The target is a peptidoglycan binding-like domain-containing protein from Bacilli.

Target sequence: MKSEVIKKEPLFKNNGDPIIKAIQKTLNSRYNAKLDVDGLYKTKMKTALIKGLQTELNKQFKVGLDVDGKWGTKTKAAVRNVRKGTKGNITYIVQAMLYIKAYNPKGVDGHFGDGTESAVRAFQRANRLDVDGIVGKTTFAKLFGS

Starting minibinder sequence: MKKKKEFLSLVDSFLSKIDEVESEDALMKMMERVDNEYEKVIGEDDDPEAAAAHEEAMEQFAKRLERLEKQ

Backbone model:
Amino acid sequence: MKSEVIKKEPLFKNNGDPIIKAIQKTLNSRYNAKLDVDGLYKTKMKTALIKGLQTELNKQFKVGLDVDGKWGTKTKAAVRNVRKGTKGNITYIVQAMLYIKAYNPKGVDGHFGDGTESAVRAFQRANRLDVDGIVGKTTFAKLFGS
Amino acid sequence: MKKKKEFLSLVDSFLSKIDEVESEDALMKMMERVDNEYEKVIGEDDDPEAAAAHEEAMEQFAKRLERLEKQ
């Protein structure tokens, strides 16, 4: 079975991406992000993803970040490796950003499986990073810092 | 075993060199290497000495990164 790769841009009908809608609903539910659930990736959604990441880093690792949605030095320093077998809300946020950047992880579900590893490797290759399938500090910076 | 000793040596090297690193990209790669080696040590079990060393490395990394970005 074959299908064309569909770019993430809306079709002429402006229906929005159903996977983006699901992510927006989740960010609203988990982090009170107050996003429009329109399936369109905008600046407010990136800010919400970074705030979600900062919230999870504080909760899981007690790092005391300001939850300001900015990719700052304290946030850069606080991220930990996410790799195949990792589960949880940080994995979800990584998968969401991979999907947004057109590296389909084959599910945005918080479970780092083979599909997520393949997407990370493709992203790393495209950004001239070490292609190890591990989202470490350099890969986080390319995902969230651009 | 042997992976813990190598990790602690890597942290010592990182801490001794960190203030001489002028490139954010280089600093990020150095810290990423420390993170990767730490994970090899903590495999299935916690190691308080390795955890303390890793925490110190992360703290000094954050401080050095902040200084570089303020230049």

Every structure and every verdict on binding here comes from computation, not from experiment.

The first mutant carried E32H, D35A and E69D, and computed binding went down sharply. In the parent, E32 hydrogen-bonded to the backbone of target K137 and T138, while D35 and E69 formed salt bridges with target K137 and K76. The mutant sat differently, with H32 against target A102 and Y103, A35 against target K101, and D69 without a steady partner. Losing those polar anchors may have let it move.

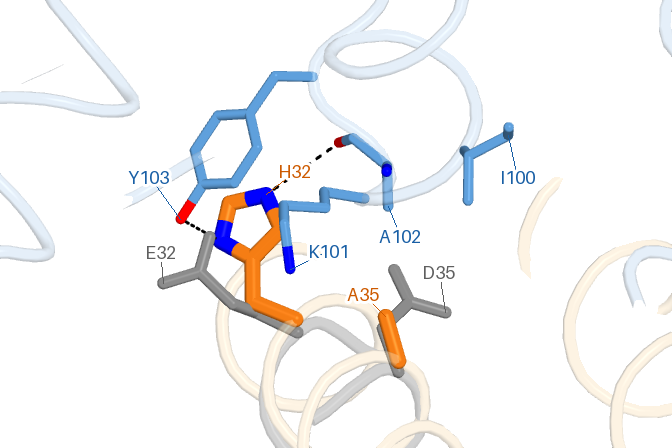
E32H and D35A near target K101, A102 and Y103, with the old binder laid onto the new pose, old side chains gray, new ones orange and target residues blue. Dashes in these pictures mark polar contacts in a single prediction; the description keeps to bonds found in a majority of the models.

With M58N, F61H and L65I, the mutant scored far below the parent. These helix 3 residues had packed against the target: M58 on R80, F61 on A77 and K137, and L65 on T73 and K76. No reliable pose emerged, perhaps because two greasy side chains became polar while the third changed shape.

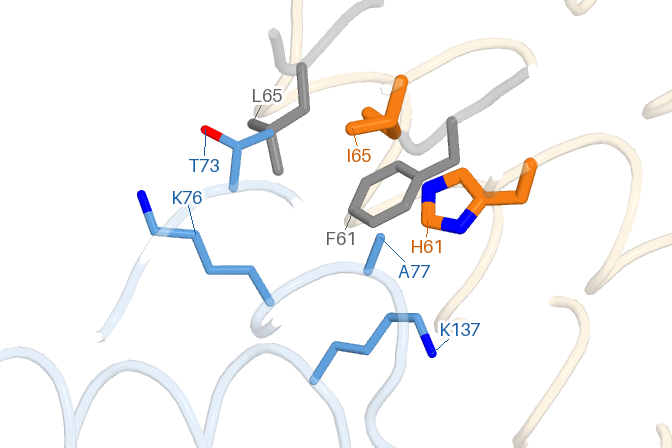
F61H and L65I with target T73, K76, A77 and K137.

D35Q, L65I and E66Q also sent computed binding steeply down. Neutral glutamine could not reproduce the salt bridge from D35 to target K137, and isoleucine branches closer to the backbone than leucine. E66 had only grazed target T73. The mutant could not be placed with confidence, so its contacts were unknown.

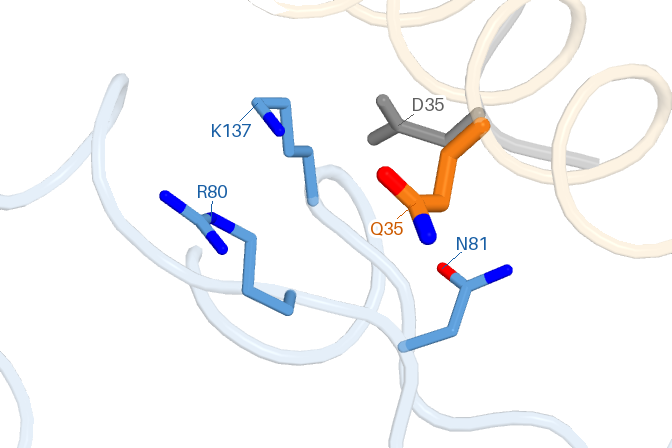
D35Q with target R80, N81 and K137, overlaid on the parent's pose.

The mutant with E24L, E39R and A62V scored far below the parent. E24 and E39, both on helix 2, had formed salt bridges with target K76 and R83, while A62 hardly reached the target. The pose was uncertain, but putting a positive charge where an acid had faced arginine was a plausible liability.

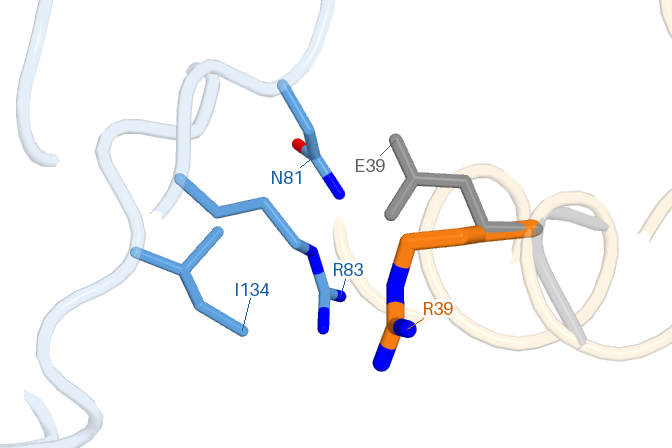
E39R with target N81, R83 and I134, overlaid on the parent's pose.

Computed binding went down with M28F, E32N and A62F. F28 packed on target K76 and K137, whereas methionine had covered K137 and T138, and F62 reached target T73, K74 and A77. N32 kept the hydrogen bonds but not the packing on target G136 and T138, and the salt bridge from binder E24 disappeared. The added aromatic contacts apparently did not make up for these losses.

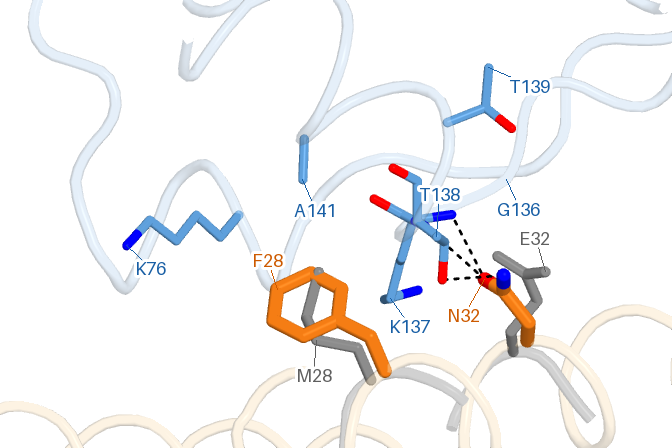
E32N and M28F with target K76, G136, K137 and T138.

E24R, N36Q and E39D together scored far below the parent, with no dependable pose. Arginine put a positive charge where E24 had paired with target K76, which may have been repulsive. The other replacements kept their chemistry but altered the reach of two side chains that had hydrogen-bonded to target N81.

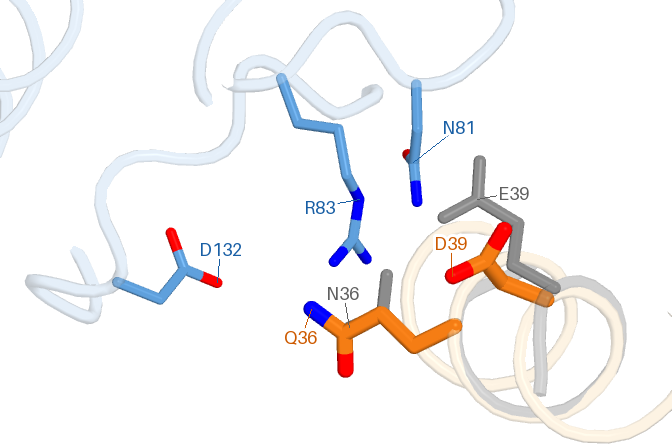
E39D and N36Q with target N81, R83 and D132, overlaid on the parent's pose.

A large drop in computed binding followed E24M, E39A and F61M. This mutant gave up the acids facing target K76 and R83, along with the ring lying on target A77 and K137. Its placement was unresolved, and any of these losses could have contributed.

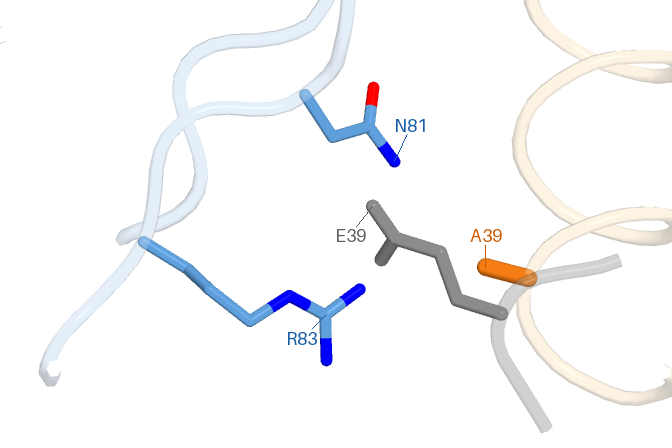
E39A with target N81 and R83.

With A26E, E39D and M58R, computed binding went up, and this mutant became the parent. The shorter D39 kept the hydrogen bond to target N81 and the salt bridge with target R83, and its packing moved from N81 to R83. Position 26 had no steady target contact before or after. R58 traded methionine's packing for a like charge near target R80, so the contacts did not clearly explain the gain.

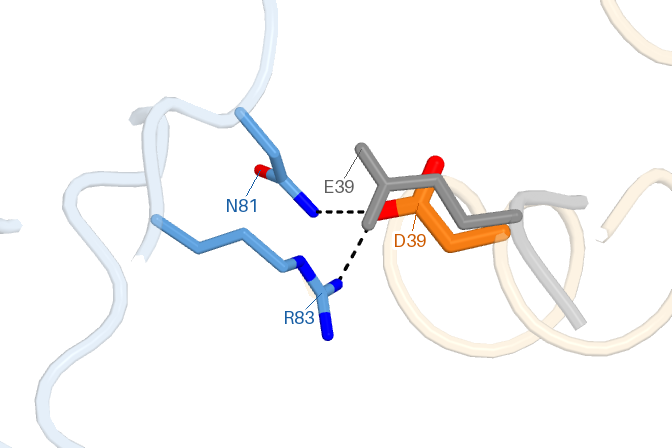
E39D with target N81 and R83.

The mutant bearing E24R, M31V and L65A scored far below the new parent and had no reliable pose. Besides reversing the charge facing target K76, it shortened M31, which had lain against target K137, and L65, which had covered target T73 and K76. Lysine has a long hydrocarbon stem that these smaller side chains may have covered poorly.

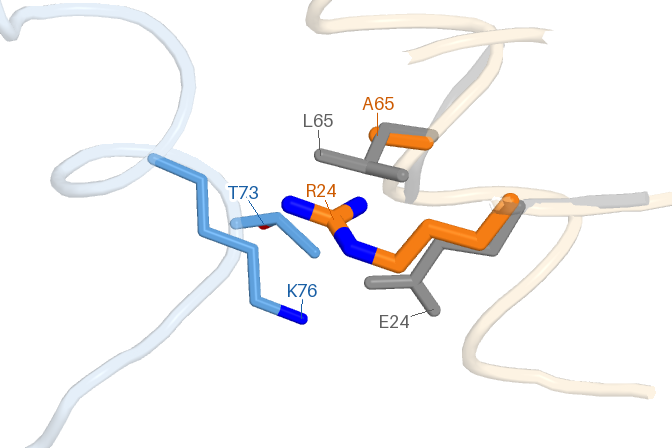
E24R and L65A with target T73 and K76, overlaid on the parent's pose.

Computed binding went down for M28L, E32S and F61P. L28 only brushed the target, S32 lost the glutamate's hydrogen bonds to target K137 and T138, and P61 made no steady contact, although binder M31 gained packing on target A77. Serine was probably too short for that site, and proline may have strained helix 3.

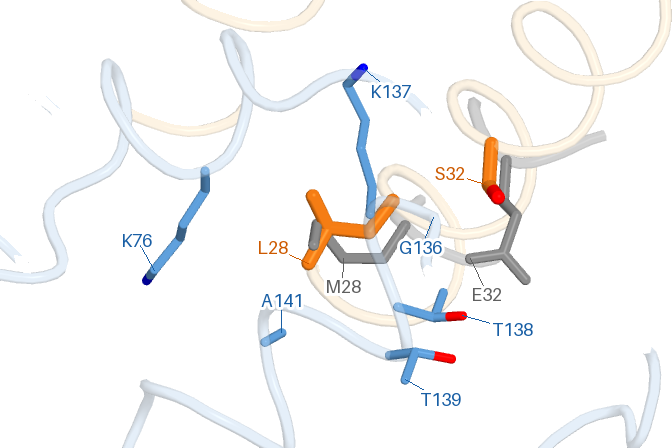
E32S and M28L with target K76, G136, K137 and T138.

E24L, D35E and R58Q scored far below the parent. L24 lost the link to target K76, and binder E32 stopped packing on target G136. Other changes looked helpful: E35 kept its salt bridge and packed on target K137, while Q58 packed on target R80 and hydrogen-bonded to K137 and the backbone of target A77. Those additions did not translate into a better prediction.

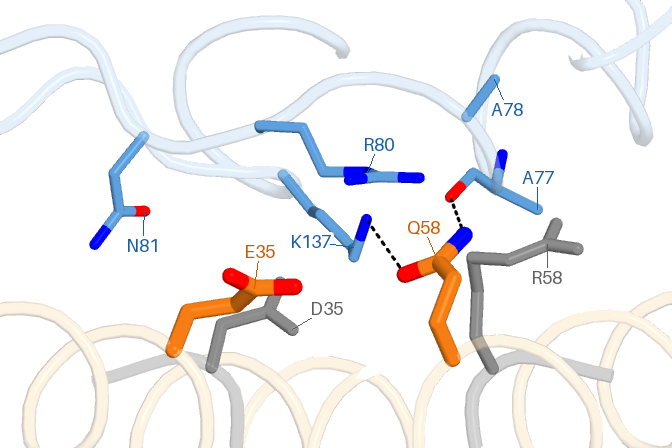
R58Q and D35E with target A77, R80, N81 and K137.

With M28D, A62F and L65N, computed binding fell a long way. Polar groups replaced the hydrophobic side chains that had packed on target K137, T73 and K76, and a bulky ring arrived beside target A77. No trustworthy pose was found, so lost packing was only a possible cause.

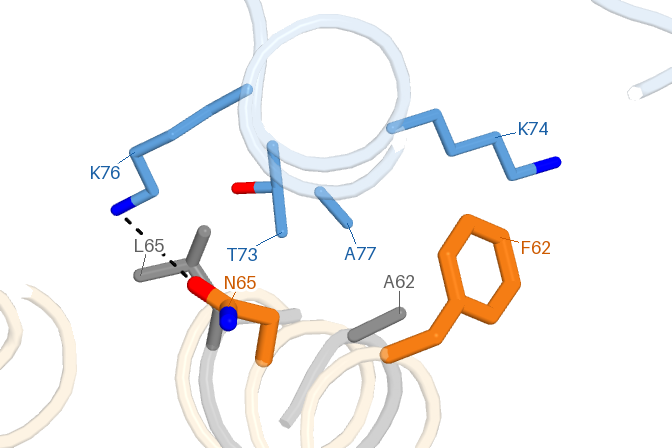
L65N and A62F with target T73, K74, K76 and A77.

E24L, M31R and R58H produced another mutant that scored far below the parent and could not be placed reliably. It removed the acid paired with target K76 and put a positive charge where M31 had touched target K137. Histidine eased the like-charge pairing with target R80, but any benefit was hidden.

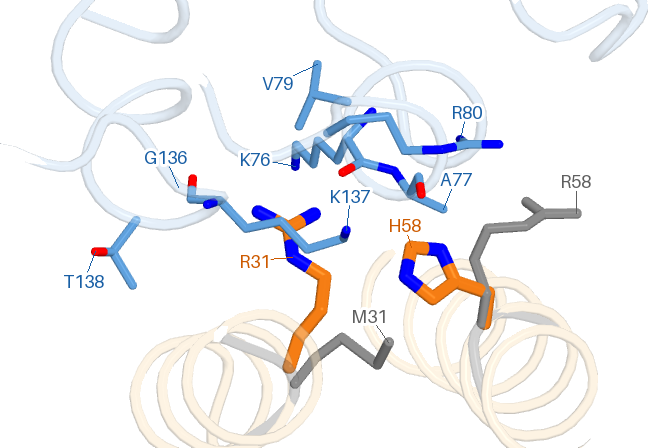
M31R and R58H with target A77, R80 and K137, overlaid on the parent's pose.

Computed binding went down sharply with D35E, P48E and E59L. Positions 48 and 59 had no steady target contact in either design. E35 kept the salt bridge and added packing on target K137, but binder E32 lost its packing on target G136 and its hydrogen bond to the K137 backbone. The longer acid may have disturbed its neighbour, though the other replacements could have affected the fold.

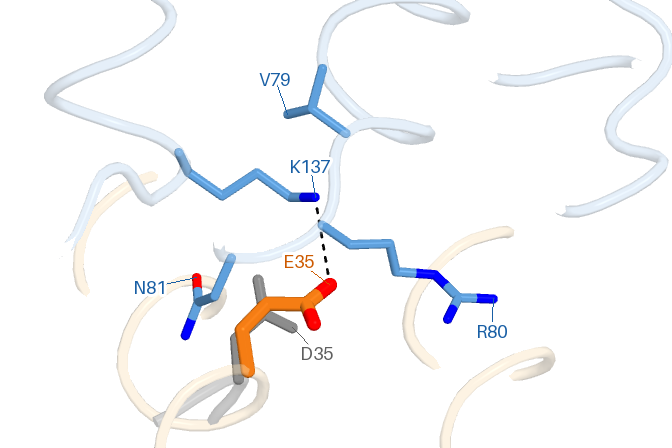
D35E with target R80, N81 and K137.

The F61L, L65H and E66Q mutant scored far below the parent, and its pose was uncertain. It shrank the side chain lying on target A77 and K137 and made the one on target T73 and K76 more polar, possibly spoiling the fit of helix 3.

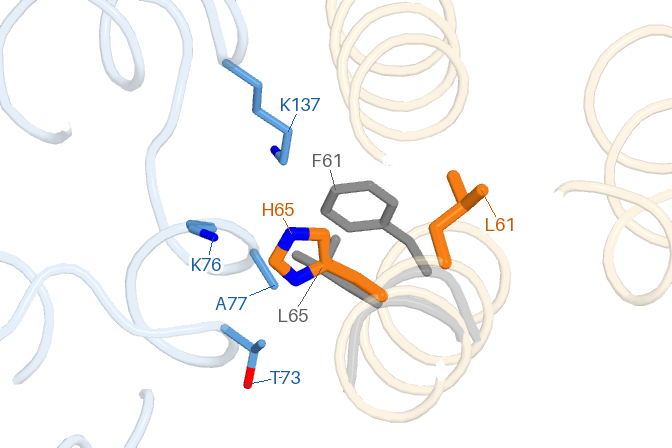
L65H and F61L with target T73, K76, A77 and K137, overlaid on the parent's pose.

For N36A, D39E and E66Q, computed binding went down. A36 and E39 made only glancing contact, losing the hydrogen bonds to target N81 and the salt bridge with target R83, and binder E24 lost its salt bridge too. Position 66 stayed marginal. Since glutamate at 39 had made its bonds in the starting design, it may have needed N36 beside it.

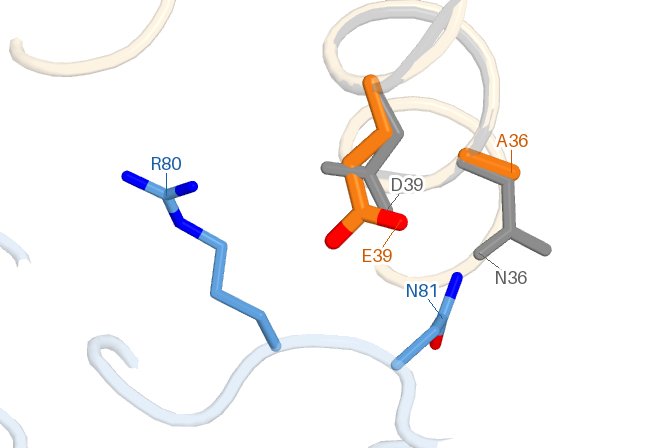
D39E and N36A with target R80 and N81, with the old binder laid onto the new pose.

N36P, L65E and E69N scored far below the parent, and the pose shifted. E65 formed a salt bridge with target K76 but no longer packed on target T73, while P36 and N69 lost their steady contacts. Binder E32 also lost its bond to the target T138 backbone. A proline within helix 2 may have contributed to the movement.

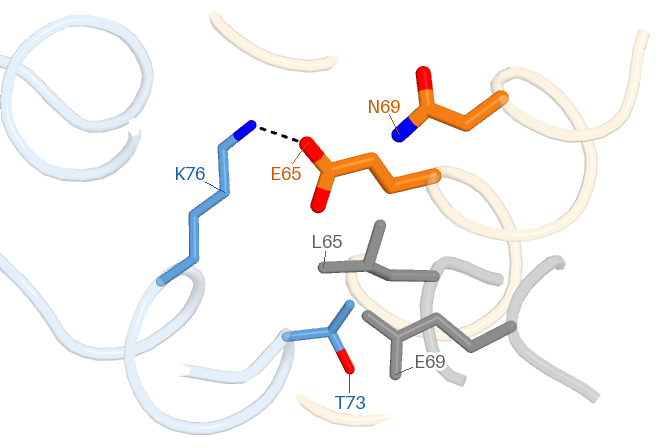
L65E and E69N with target T73 and K76.

Computed binding dropped steeply with E32Q, D39Y and R58W. Q32 kept only packing on target T138, and Y39 only packing on target N81. W58 packed on target A77 and hydrogen-bonded to its backbone, which apparently could not offset the polar bonds lost with the two acids.

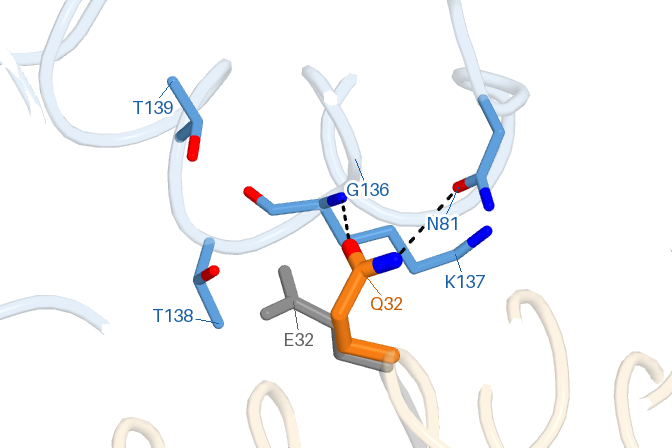
E32Q with target G136, K137 and T138.

The mutant with M28L, E32D and R58M scored above the parent and was kept. D32 retained the hydrogen bonds to target K137 and T138, added packing on K137, and no longer sat close to the like-charged target D132. L28 packed on both K137 and T138, and M58, though scarcely touching the target, removed the positive charge near target R80. Binder F61 lost its packing, while binder E24, M31 and H54 gained some. Relief of two repulsions may explain the rise, but no replacement was tested alone.

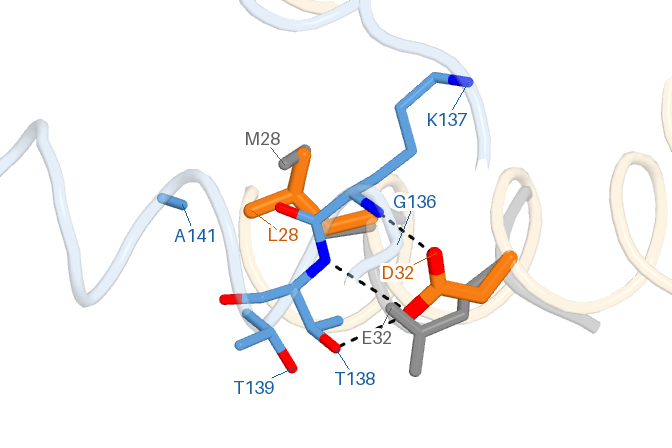
E32D and M28L with target G136, K137, T138 and A141.

This was the best design overall, scoring far above the start with a confidently predicted interface. It carried A26E, M28L, E32D and E39D, with position 58 back to methionine.

Final sequence: MKKKKEFLSLVDSFLSKIDEVESEDELLKMMDRVDNEYDKVIGEDDDPEAAAAHEEAMEQFAKRLERLEKQ

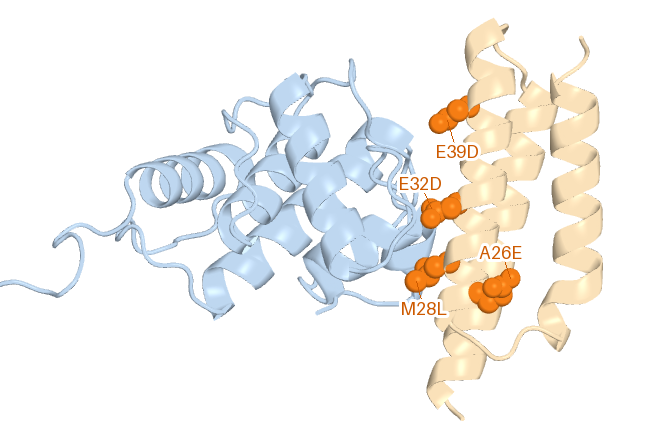
The final complex, with the target pale blue, the binder pale orange and side chains that differ from the start as orange spheres.

The predictions favor a binder whose helix 2 presents acids to this largely basic surface: E24 for target K76, D35 for target K137, and D39 for target R83, with N36 and D39 hydrogen-bonding to target N81. Position 32 appears to need a side chain that both packs and hydrogen-bonds at target K137 and T138, and the best design did this with aspartate. Length seems to matter as well as charge, since both mutants with glutamate at 35 scored far below their parent.

Alongside these polar contacts, the predictions favor hydrophobic side chains: binder L28 and M31 against target K137, T138 and A77, and binder L65 against target T73 and K76. Binder H54 and E66 add packing on target R80 and T73. Every mutant that replaced binder F61 scored below its parent, although that ring no longer packed on the target in the final model. Computed binding went down in mutants with positive charges at binder positions 24, 31 or 39, polar or small residues at 65, larger residues at 62, or prolines at 36 or 61. Because replacements always came in groups, these are patterns across mutants and not proven effects of single residues.